User: The target is a MarR family DNA-binding transcriptional regulator from Paraburkholderia caballeronis.

Target sequence: MNASRRNRSAGEKNETPVKNAVPRNASSSVSDNPDAPDSAAAPPDPAYFTDQFVPYLINHAASLFNLQFKKDLRKLDISVIQWRVLAVLHGSPGLALREIVEKTAIDQPTLSRVIDQLHERALLERSARESDGRYLSLSLTKEGDALYERLWQLAWKHYQRGTANLTESETDTLISLLRKTISSLKNE

Starting binder: GPDLAAALADPAFREALKLRVEDELFSLLSEVRARGGPEAARRLKEEVSRGLDDVDEAQGPGAFLEFLRRHPEFRPVAVPVYRRMYQ

The predicted pose of the binder on its target:
């Protein structure tokens, strides 16, 4: 795994779209592309922040994707953390609380409270783990699965709305580039 | 307590705090529903949710500071978030 960090030090560019950000020639197009910023160059003028700065653009797009979905969640009396727990258990039934903490990076006291809330609503169930009866295994009920599937349809609707101006190929490329960026940041 | 204004300049802290504020709201709604009925809980949910939407739309620390000024009951939530992120 690479211990790679942010790979940008983009040269100054006007509002005309050109490719941003990386160093010379390890079979990447950056080394052979005269329009690509040199990674050793000074950072661009801060006035480019809203149009060119990838961390800002990622955060802004995520906020816009989620704004209407969060309103849909609240109409159904579901918090974002509840939604994340439902999603994790739908994908991986039978997790212990500690395993949900690891998958979500949300503190154990908060998750314990959220799990109690979902249990009181009959959306998840607890059972003794077969391998260690001292730990409880968490799974969605039939009602919890049905609620998650309905919420997933709403989330997918907003995904489609946010990607409506992208071709399928552009969407696939965006996903690939985001995953590559995430991988680089995790290896720091 | 922590320097809240400085912490709110960090987008990661703002996101973590939003999640904890919403979690606290849902716990508070349970208490208000039990004590004052479903209409009282609905009014609280609408009022606080409008403030959280403003925080989401504004993208900066100022809207969050104003939210916490209007809803001081959520200010204590910032302490464990700060401790987890910076200690």
């Amino acid at each position: 795994m690479n211990a790679s960090r942010r790979n940008r030090s983009a040269g100054e560019k006007n509002e005309t779209p050109v490719k941003n950000a990386v160093p010379r020639n390890a079979s990447s197009s950056v080394s052979d592309n005269p329009d690509a910023p040199d990674s050793a160059a000074a950072p661009p003028d801060p006035a480019y922040f809203t149009d060119q700065f990838v961390p800002y653009l990622i955060n802004h797009a995520a906020s816009l994707f989620n704004l209407q979905f969060k309103k849909d969640l609240r109409k159904l009396d579901i918090s974002v953390i509840q939604w994340r727990v439902l999603a994790v258990l739908h994908g991986s039934p039978g997790l212990a609380l500690r395993e949900i903490v690891e998958k979500t990076a949300i503190d154990q006291p908060t998750l314990s409270r959220v799990i109690d809330q979902l249990h009181e609503r009959a959306l998840l169930e607890r059972s003794a783990r077969e391998s260690d009866g001292r730990y409880l295994s968490l799974s969605l009920t039939k009602e919890g699965d049905a609620l998650y599937e309905r919420l997933w349809q709403l989330a997918w609707k907003h995904y489609q709305r946010g990607t409506a101006n992208l071709t399928e190929s552009e969407t696939d490329t965006l996903i690939s580039l985001l995953r590559k960026t995430i991988s680089s940041l995790k290896n720091e | 307590g922590p320097d809240l204004a400085a912490a709110l300049a960090d987008p990661a802290f703002r996101e973590a705090l939003k999640l904890r504020v919403e979690d606290e709201l849902f716990s508070l709604l349970s208490e208000v529903r039990a004590r004052g009925g479903p209409e009282a809980a609905r009014r609280l949910k609408e009022e606080v949710s409008r403030g959280l939407d403003d925080v989401d739309e504004a993208q900066g620390p100022g809207a969050f500071l104003e939210f916490l000024r209007r809803h001081p009951e959520f200010r204590p939530v910032a302490v464990p978030v700060y401790r987890r992120m910076y200690q």

Model: None of these binders has been made or assayed, so all structures and outcomes are predictions.

User: The first design makes the replacements p.Asp23Val and p.Phe26Tyr in the binder's second helix. Asp23 forms a salt bridge with target Arg113, and Phe26 rests on the target loop of Asp77, Ile78 and Ser79. What happens?

Model: The modelled interface improves, and this becomes the reference, the design that further replacements build on. Tyr26 keeps the loop contacts. Val23 lies against target Ile81, Arg113 and Val114, with its backbone hydrogen-bonded to Gln117. The binder shifts, its Arg20 bonding to target Thr110 and its Glu24 pairing with Arg113. Nonpolar contact may thus be added while a neighbor takes over the salt bridge, though neither replacement is isolated.

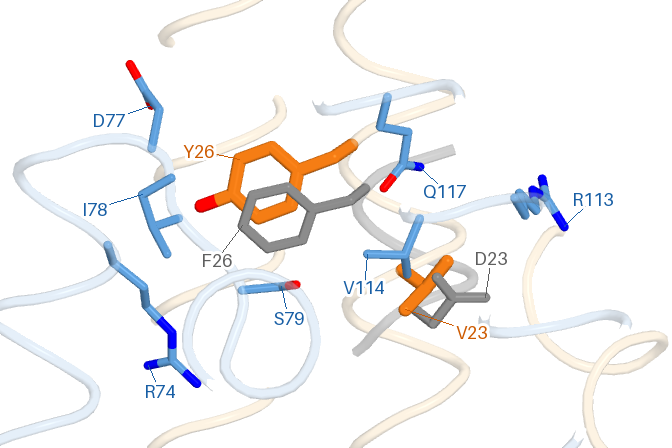
Binder p.Phe26Tyr and p.Asp23Val near target Asp77, Ser79, Arg113 and Val114, with old side chains gray, new ones orange and target residues blue. These views use one predicted model apiece and draw its polar contacts as dashes; the discussion ignores those that don't recur across predictions.

User: What about p.Leu19Ile with p.Tyr26Met? Leu19, also in the second helix, meets target Val80 and Ile81, while Tyr26 covers the loop.

Model: This ranks far below the reference, with no reliable binding arrangement. Isoleucine branches nearer the backbone and methionine lacks a flat ring, so either might spoil the fit.

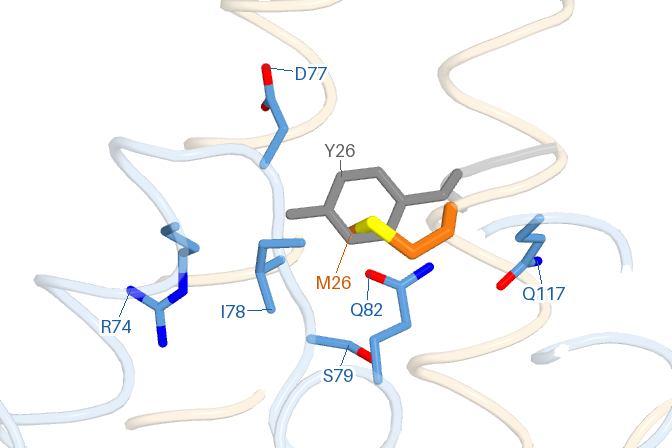
Binder p.Tyr26Met beside target Asp77, Ile78 and Ser79.

User: And p.Glu24Asn with p.Lys45Ala? Glu24 pairs with target Arg113. Lys45, in the third helix, pairs with target Asp77, touches Arg74 and hydrogen-bonds to its backbone.

Model: Predicted binding weakens sharply, and the binder's position becomes uncertain. Both replacements remove a charge that complements the target, which plausibly explains the loss.

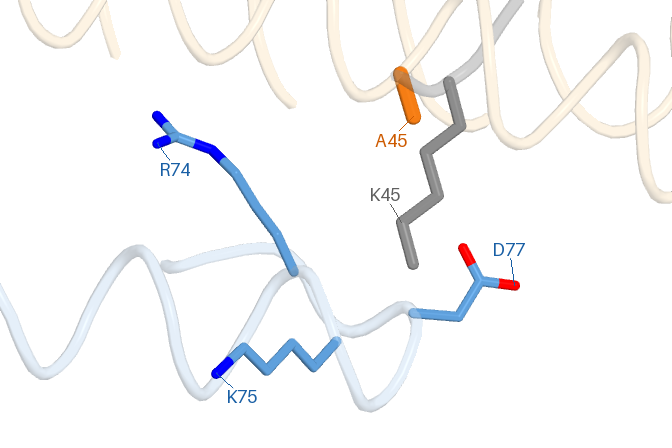
Binder p.Lys45Ala near target Arg74 and Asp77.

User: Next is p.Glu15Asp with p.Tyr26His. Glu15, in the second helix, only grazes target Lys70, and Tyr26 sits on the loop.

Model: The design underperforms badly in silico, without a dependable placement. Histidine's smaller, more polar ring may cover the loop poorly, though the shortened acid could also contribute.

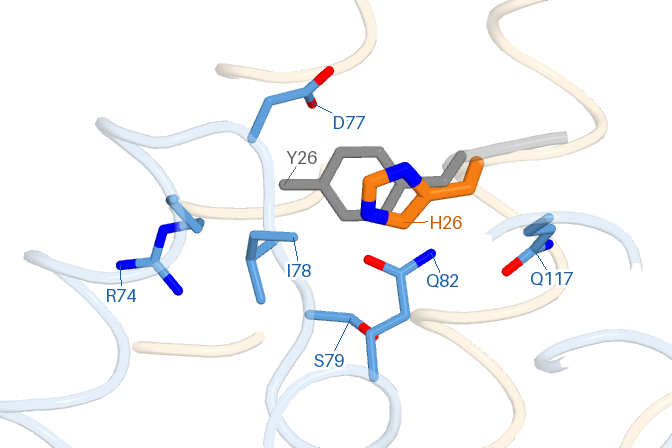
Binder p.Tyr26His beside target Asp77, Ile78 and Ser79.

User: How does p.Tyr26Asn fare with p.Ser49Gln? Tyr26 contacts the loop, and Ser49, in the third helix, lies against target Arg74.

Model: It ranks much lower, and no clear complex emerges. Asparagine gives up the ring's broad surface, while the longer glutamine might crowd Arg74.

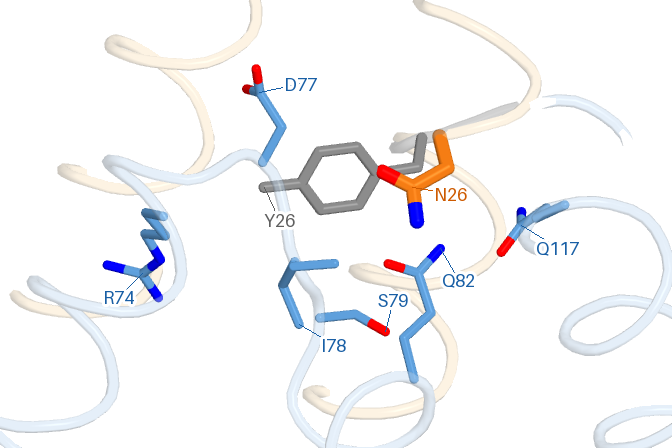
Binder p.Tyr26Asn, overlaid on the reference pose, near target Asp77, Ile78 and Ser79.

User: Consider p.Glu22Leu with p.Leu52Ala. Glu22, in the second helix, pairs with target Arg74, touches Ser79 and hydrogen-bonds to the Val80 backbone. Leu52, in the third, brushes Arg74.

Model: The modelled interface deteriorates severely, leaving the docking unresolved. Leucine can make neither of glutamate's polar bonds, which seems a greater sacrifice than Leu52's light contact.

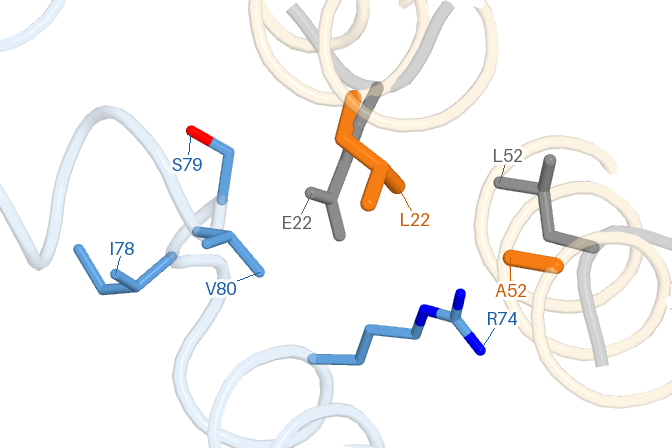
Binder p.Glu22Leu and p.Leu52Ala, overlaid on the reference pose, near target Arg74, Ser79 and Val80.

User: What of p.Tyr26Val with p.Glu57Asp? Tyr26 lies along the loop, and Glu57, in the third helix, has marginal contact with target Leu67 and Lys71.

Model: These are predicted to weaken binding greatly. Val26 touches target Gln117 but no longer the loop, and Asp57 merely skims Leu67. Binder Lys45 gains a hydrogen bond to the target's Lys75 backbone, apparently too little to compensate. Valine is probably too short to span the loop.

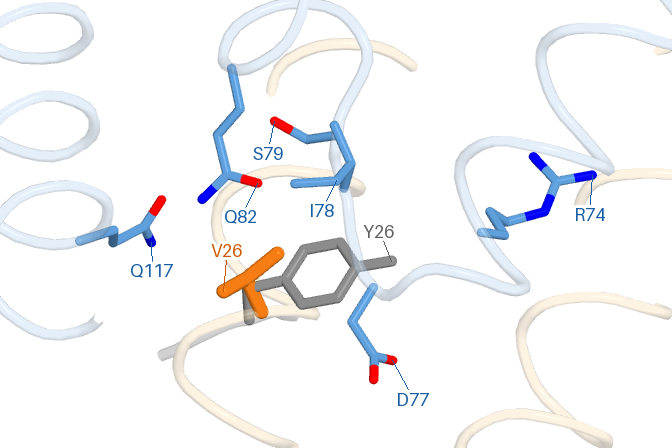
Binder p.Tyr26Val near target Asp77, Ser79 and Gln117.

User: Now p.Glu15Trp with p.Glu22Arg. Glu15 is just within reach of target Lys70, and Glu22 bonds to Arg74 and the Val80 backbone.

Model: The ranking falls steeply, and the binder finds no convincing position. Arg22 would bring a positive charge up to target Arg74, so repulsion is a likely factor, perhaps alongside tryptophan's bulk.

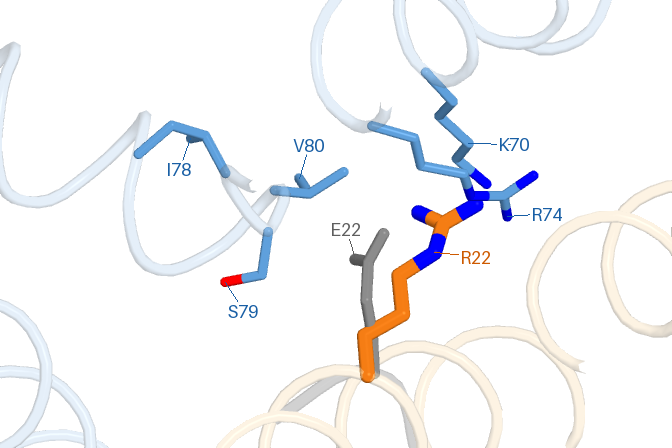
Binder p.Glu22Arg, overlaid on the reference pose, near target Lys70, Arg74 and Val80.

User: And p.Glu15Phe with p.Glu22Gly, changing the same neighbors of target Lys70 and Arg74?

Model: This underperforms by a wide margin, with no trustworthy arrangement. Glycine has no side chain to reach Arg74 and tends to destabilize helices. Phe15's share is unknown.

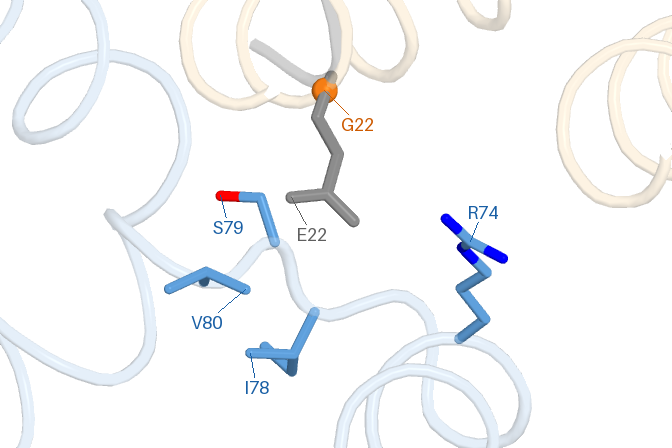
Binder p.Glu22Gly, overlaid on the reference pose, near target Arg74, Ser79 and Val80.

User: What about p.Arg20Leu with p.Glu22Gln? Arg20, in the second helix, pairs with target Asp107 and bonds to Thr110. Glu22 pairs with Arg74.

Model: Expected binding is far weaker, and the complex is poorly defined. Glutamine keeps glutamate's size without its charge, suggesting that the charge matters, but Leu20 also forfeits a salt bridge.

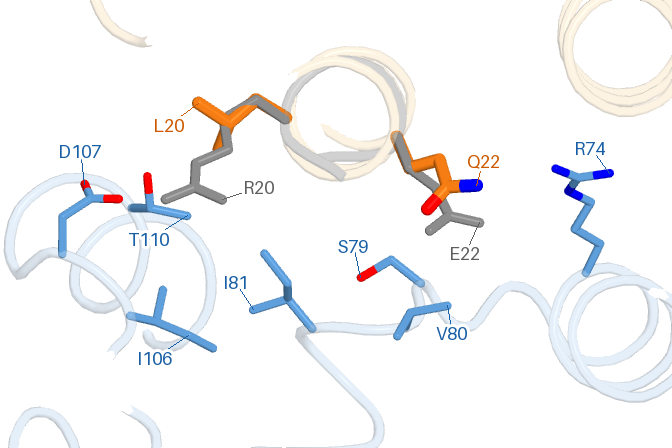
Binder p.Arg20Leu and p.Glu22Gln, overlaid on the reference pose, near target Arg74, Asp107 and Thr110.

User: Take p.Asp53Gln with p.Glu57Thr, both in the third helix. Asp53 pairs with target Arg74, and Glu57 grazes Leu67 and Lys71.

Model: The design lands far below the reference and cannot be placed reliably. Neutralizing acids that face a basic target helix probably removes useful attraction.

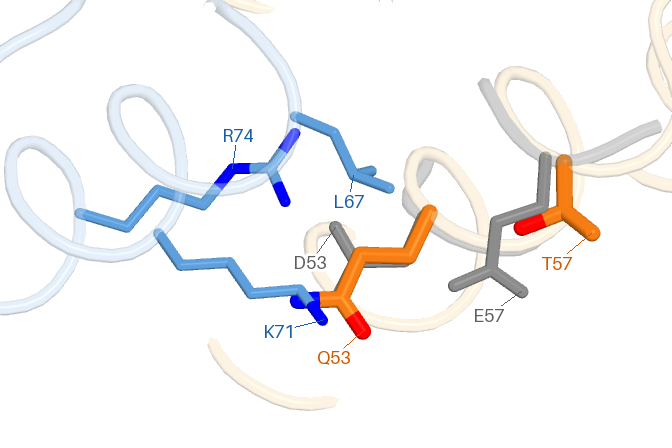
Binder p.Asp53Gln and p.Glu57Thr, overlaid on the reference pose, near target Leu67, Lys71 and Arg74.

User: How about p.Ser27Asp with p.Gly36Glu, both in the second helix? Ser27 hydrogen-bonds to target Arg113 and Gln117, while Gly36 has no lasting target contact.

Model: This outperforms the reference in silico and takes its place. Asp27 forms a salt bridge with Arg113 and keeps the Gln117 bond. Binder Ser30 gains a hydrogen bond to target Glu120 and Lys45 settles against Asp77, although Val23 loses touch with Ile81. Glu36 makes no steady contact, so the new charge pair is the likelier, though unproven, cause.

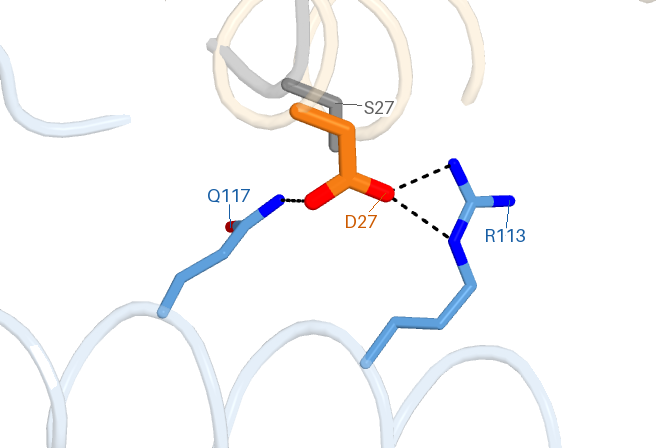
Binder p.Ser27Asp beside target Arg113 and Gln117.

User: Next come p.Ser49Ala and p.Asp56Val in the third helix. Ser49 touches target Arg74, and Asp56 pairs with Lys70 and Arg74.

Model: The modelled interface deteriorates drastically, with no settled binding mode. Valine cannot balance those positive charges, which may matter more than the lost serine hydroxyl.

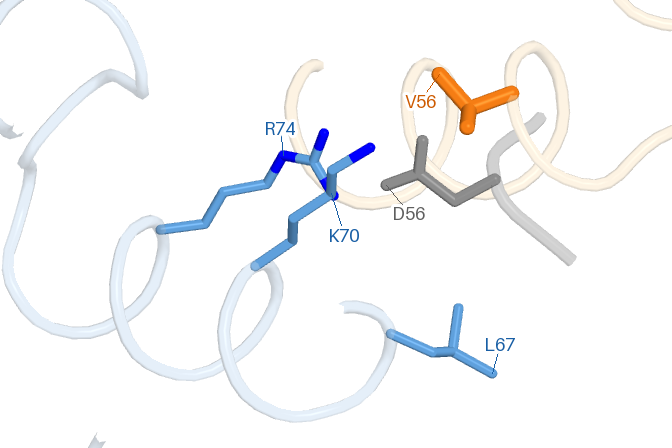
Binder p.Asp56Val, overlaid on the reference pose, near target Lys70 and Arg74.

User: And p.Leu19Phe with p.Tyr86Phe? Leu19 meets target Val80 and Ile81. Tyr86, in the fifth helix, has no persistent target contact.

Model: It ranks much lower. Phe19 still meets Val80 and Ile81, and Phe86 still has no steady partner, so the contacts do not explain the drop.

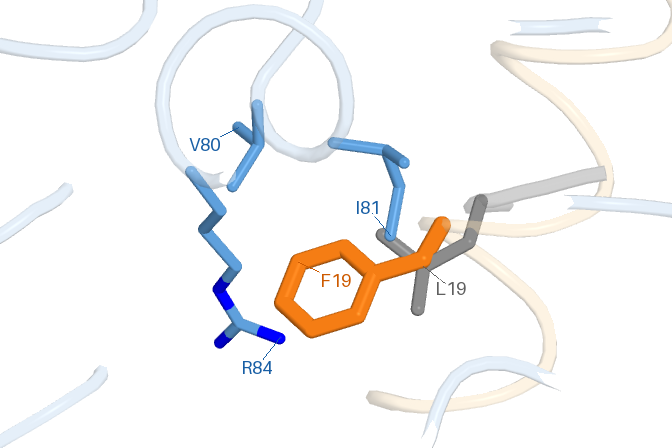
Binder p.Leu19Phe beside target Val80, Ile81 and Arg84.

User: What does p.Ala12Ser with p.Tyr26His do? Ala12, in the second helix, has no stable target contact. Tyr26 now touches target Asp77, Ser79 and Gln117.

Model: The pair is predicted to weaken binding considerably. Ser12 has no steady contact either, His26 keeps only Gln117, and binder Ser30 loses its bond to target Glu120. Histidine has now fared poorly alongside different replacements, supporting the idea that the loop wants a larger ring.

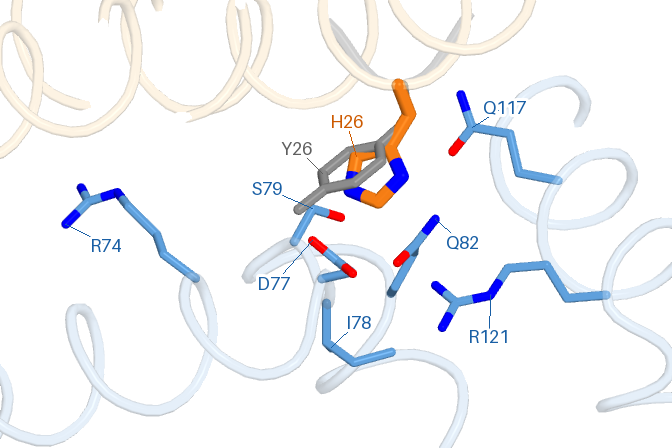
Binder p.Tyr26His near target Asp77, Ser79 and Gln117.

User: What about p.Tyr26Phe with p.Asp53Leu? Tyr26 touches target Asp77, Ser79 and Gln117, and Asp53 touches Lys71 and pairs with Arg74.

Model: This underperforms heavily. Phe26 retains tyrosine's contacts and Leu53 still touches Lys71, but the salt bridge is gone and binder Leu52 also loses Arg74. That points toward position 53, without excluding a role for the tyrosine hydroxyl.

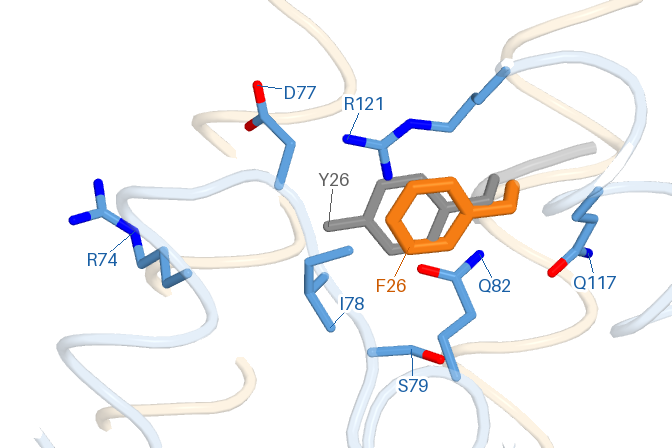
Binder p.Tyr26Phe near target Asp77, Ser79 and Gln117.

User: Consider p.Lys18Glu with p.Glu73Gln. Lys18, in the second helix, sits near target Lys70, which shares its charge. Glu73, in the fifth, has no regular target contact.

Model: The design ranks higher and becomes the reference. Glu18 forms salt bridges with target Lys70 and Arg74, while Gln73 gains no steady partner. Turning repulsion into attraction is the probable reason, though the replacements are not assessed separately.

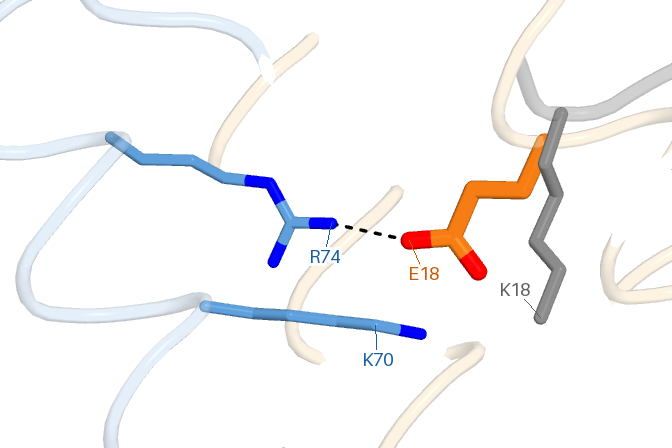
Binder p.Lys18Glu beside target Lys70 and Arg74.

User: And p.Val23Trp with p.Leu52Glu? Val23 lies against target Arg113 and Val114, its backbone bonded to Gln117. Leu52 rests on Arg74.

Model: Predicted binding weakens greatly, and no credible arrangement is found. Tryptophan may be too bulky for valine's place against the target helix. Glu52 might suit Arg74 in charge, but could also repel nearby binder acids.

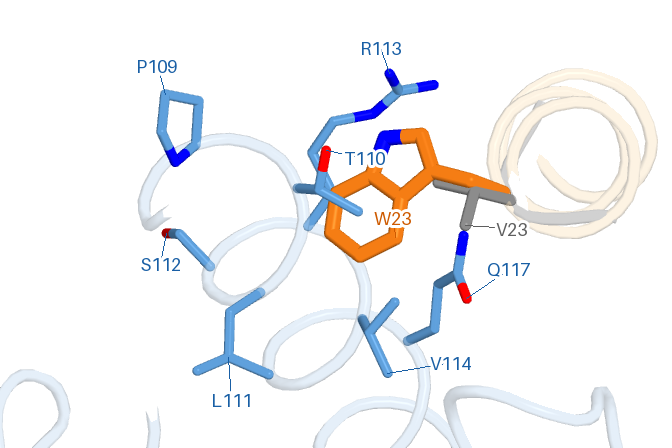
Binder p.Val23Trp, overlaid on the reference pose, near target Arg113, Val114 and Gln117.

User: Which design comes out best overall?

Model: The one carrying p.Lys18Glu, p.Asp23Val, p.Phe26Tyr, p.Ser27Asp, p.Gly36Glu and p.Glu73Gln. It ranks far above the start, and its interface is confidently predicted.

Final binder: GPDLAAALADPAFREALELRVEVELYDLLSEVRAREGPEAARRLKEEVSRGLDDVDEAQGPGAFLEFLRRHPQFRPVAVPVYRRMYQ

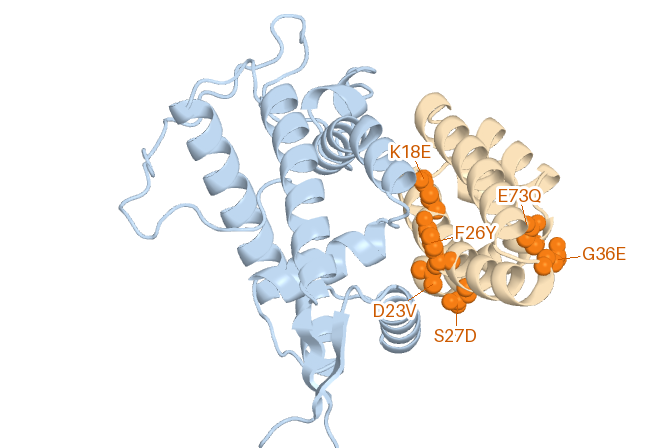
The final complex, with the target pale blue, the binder pale orange and side chains that differ from the start as orange spheres.

User: What does this target want from a binder?

Model: The predictions favor acids facing its basic patches. Binder Glu18, Glu22, Asp53, Asp56 and Glu57 engage target Lys70, Lys71 and Arg74, with Glu22 also bonding to the Val80 backbone. Binder Glu24 and Asp27 pair with target Arg113. Conversely, binder Lys45 and Arg84 supply positive charges for target Asp77 and Asp107.

Between the basic patches, the models favor binder Leu19 on target Val80 and Ile81, and a compact nonpolar Val23 against Arg113 and Val114. Position 26 appears to need a large aromatic ring on the loop, and in the final model Tyr26 also hydrogen-bonds to the target's Asp77 backbone.

The predictions argue against removing the acids at binder positions 22, 53 and 56, placing positive charges near target Lys70 and Arg74, enlarging Leu19 or Val23, and putting small or nonaromatic residues at 26. Every design pairs its replacements, so these preferences for single positions remain inferences.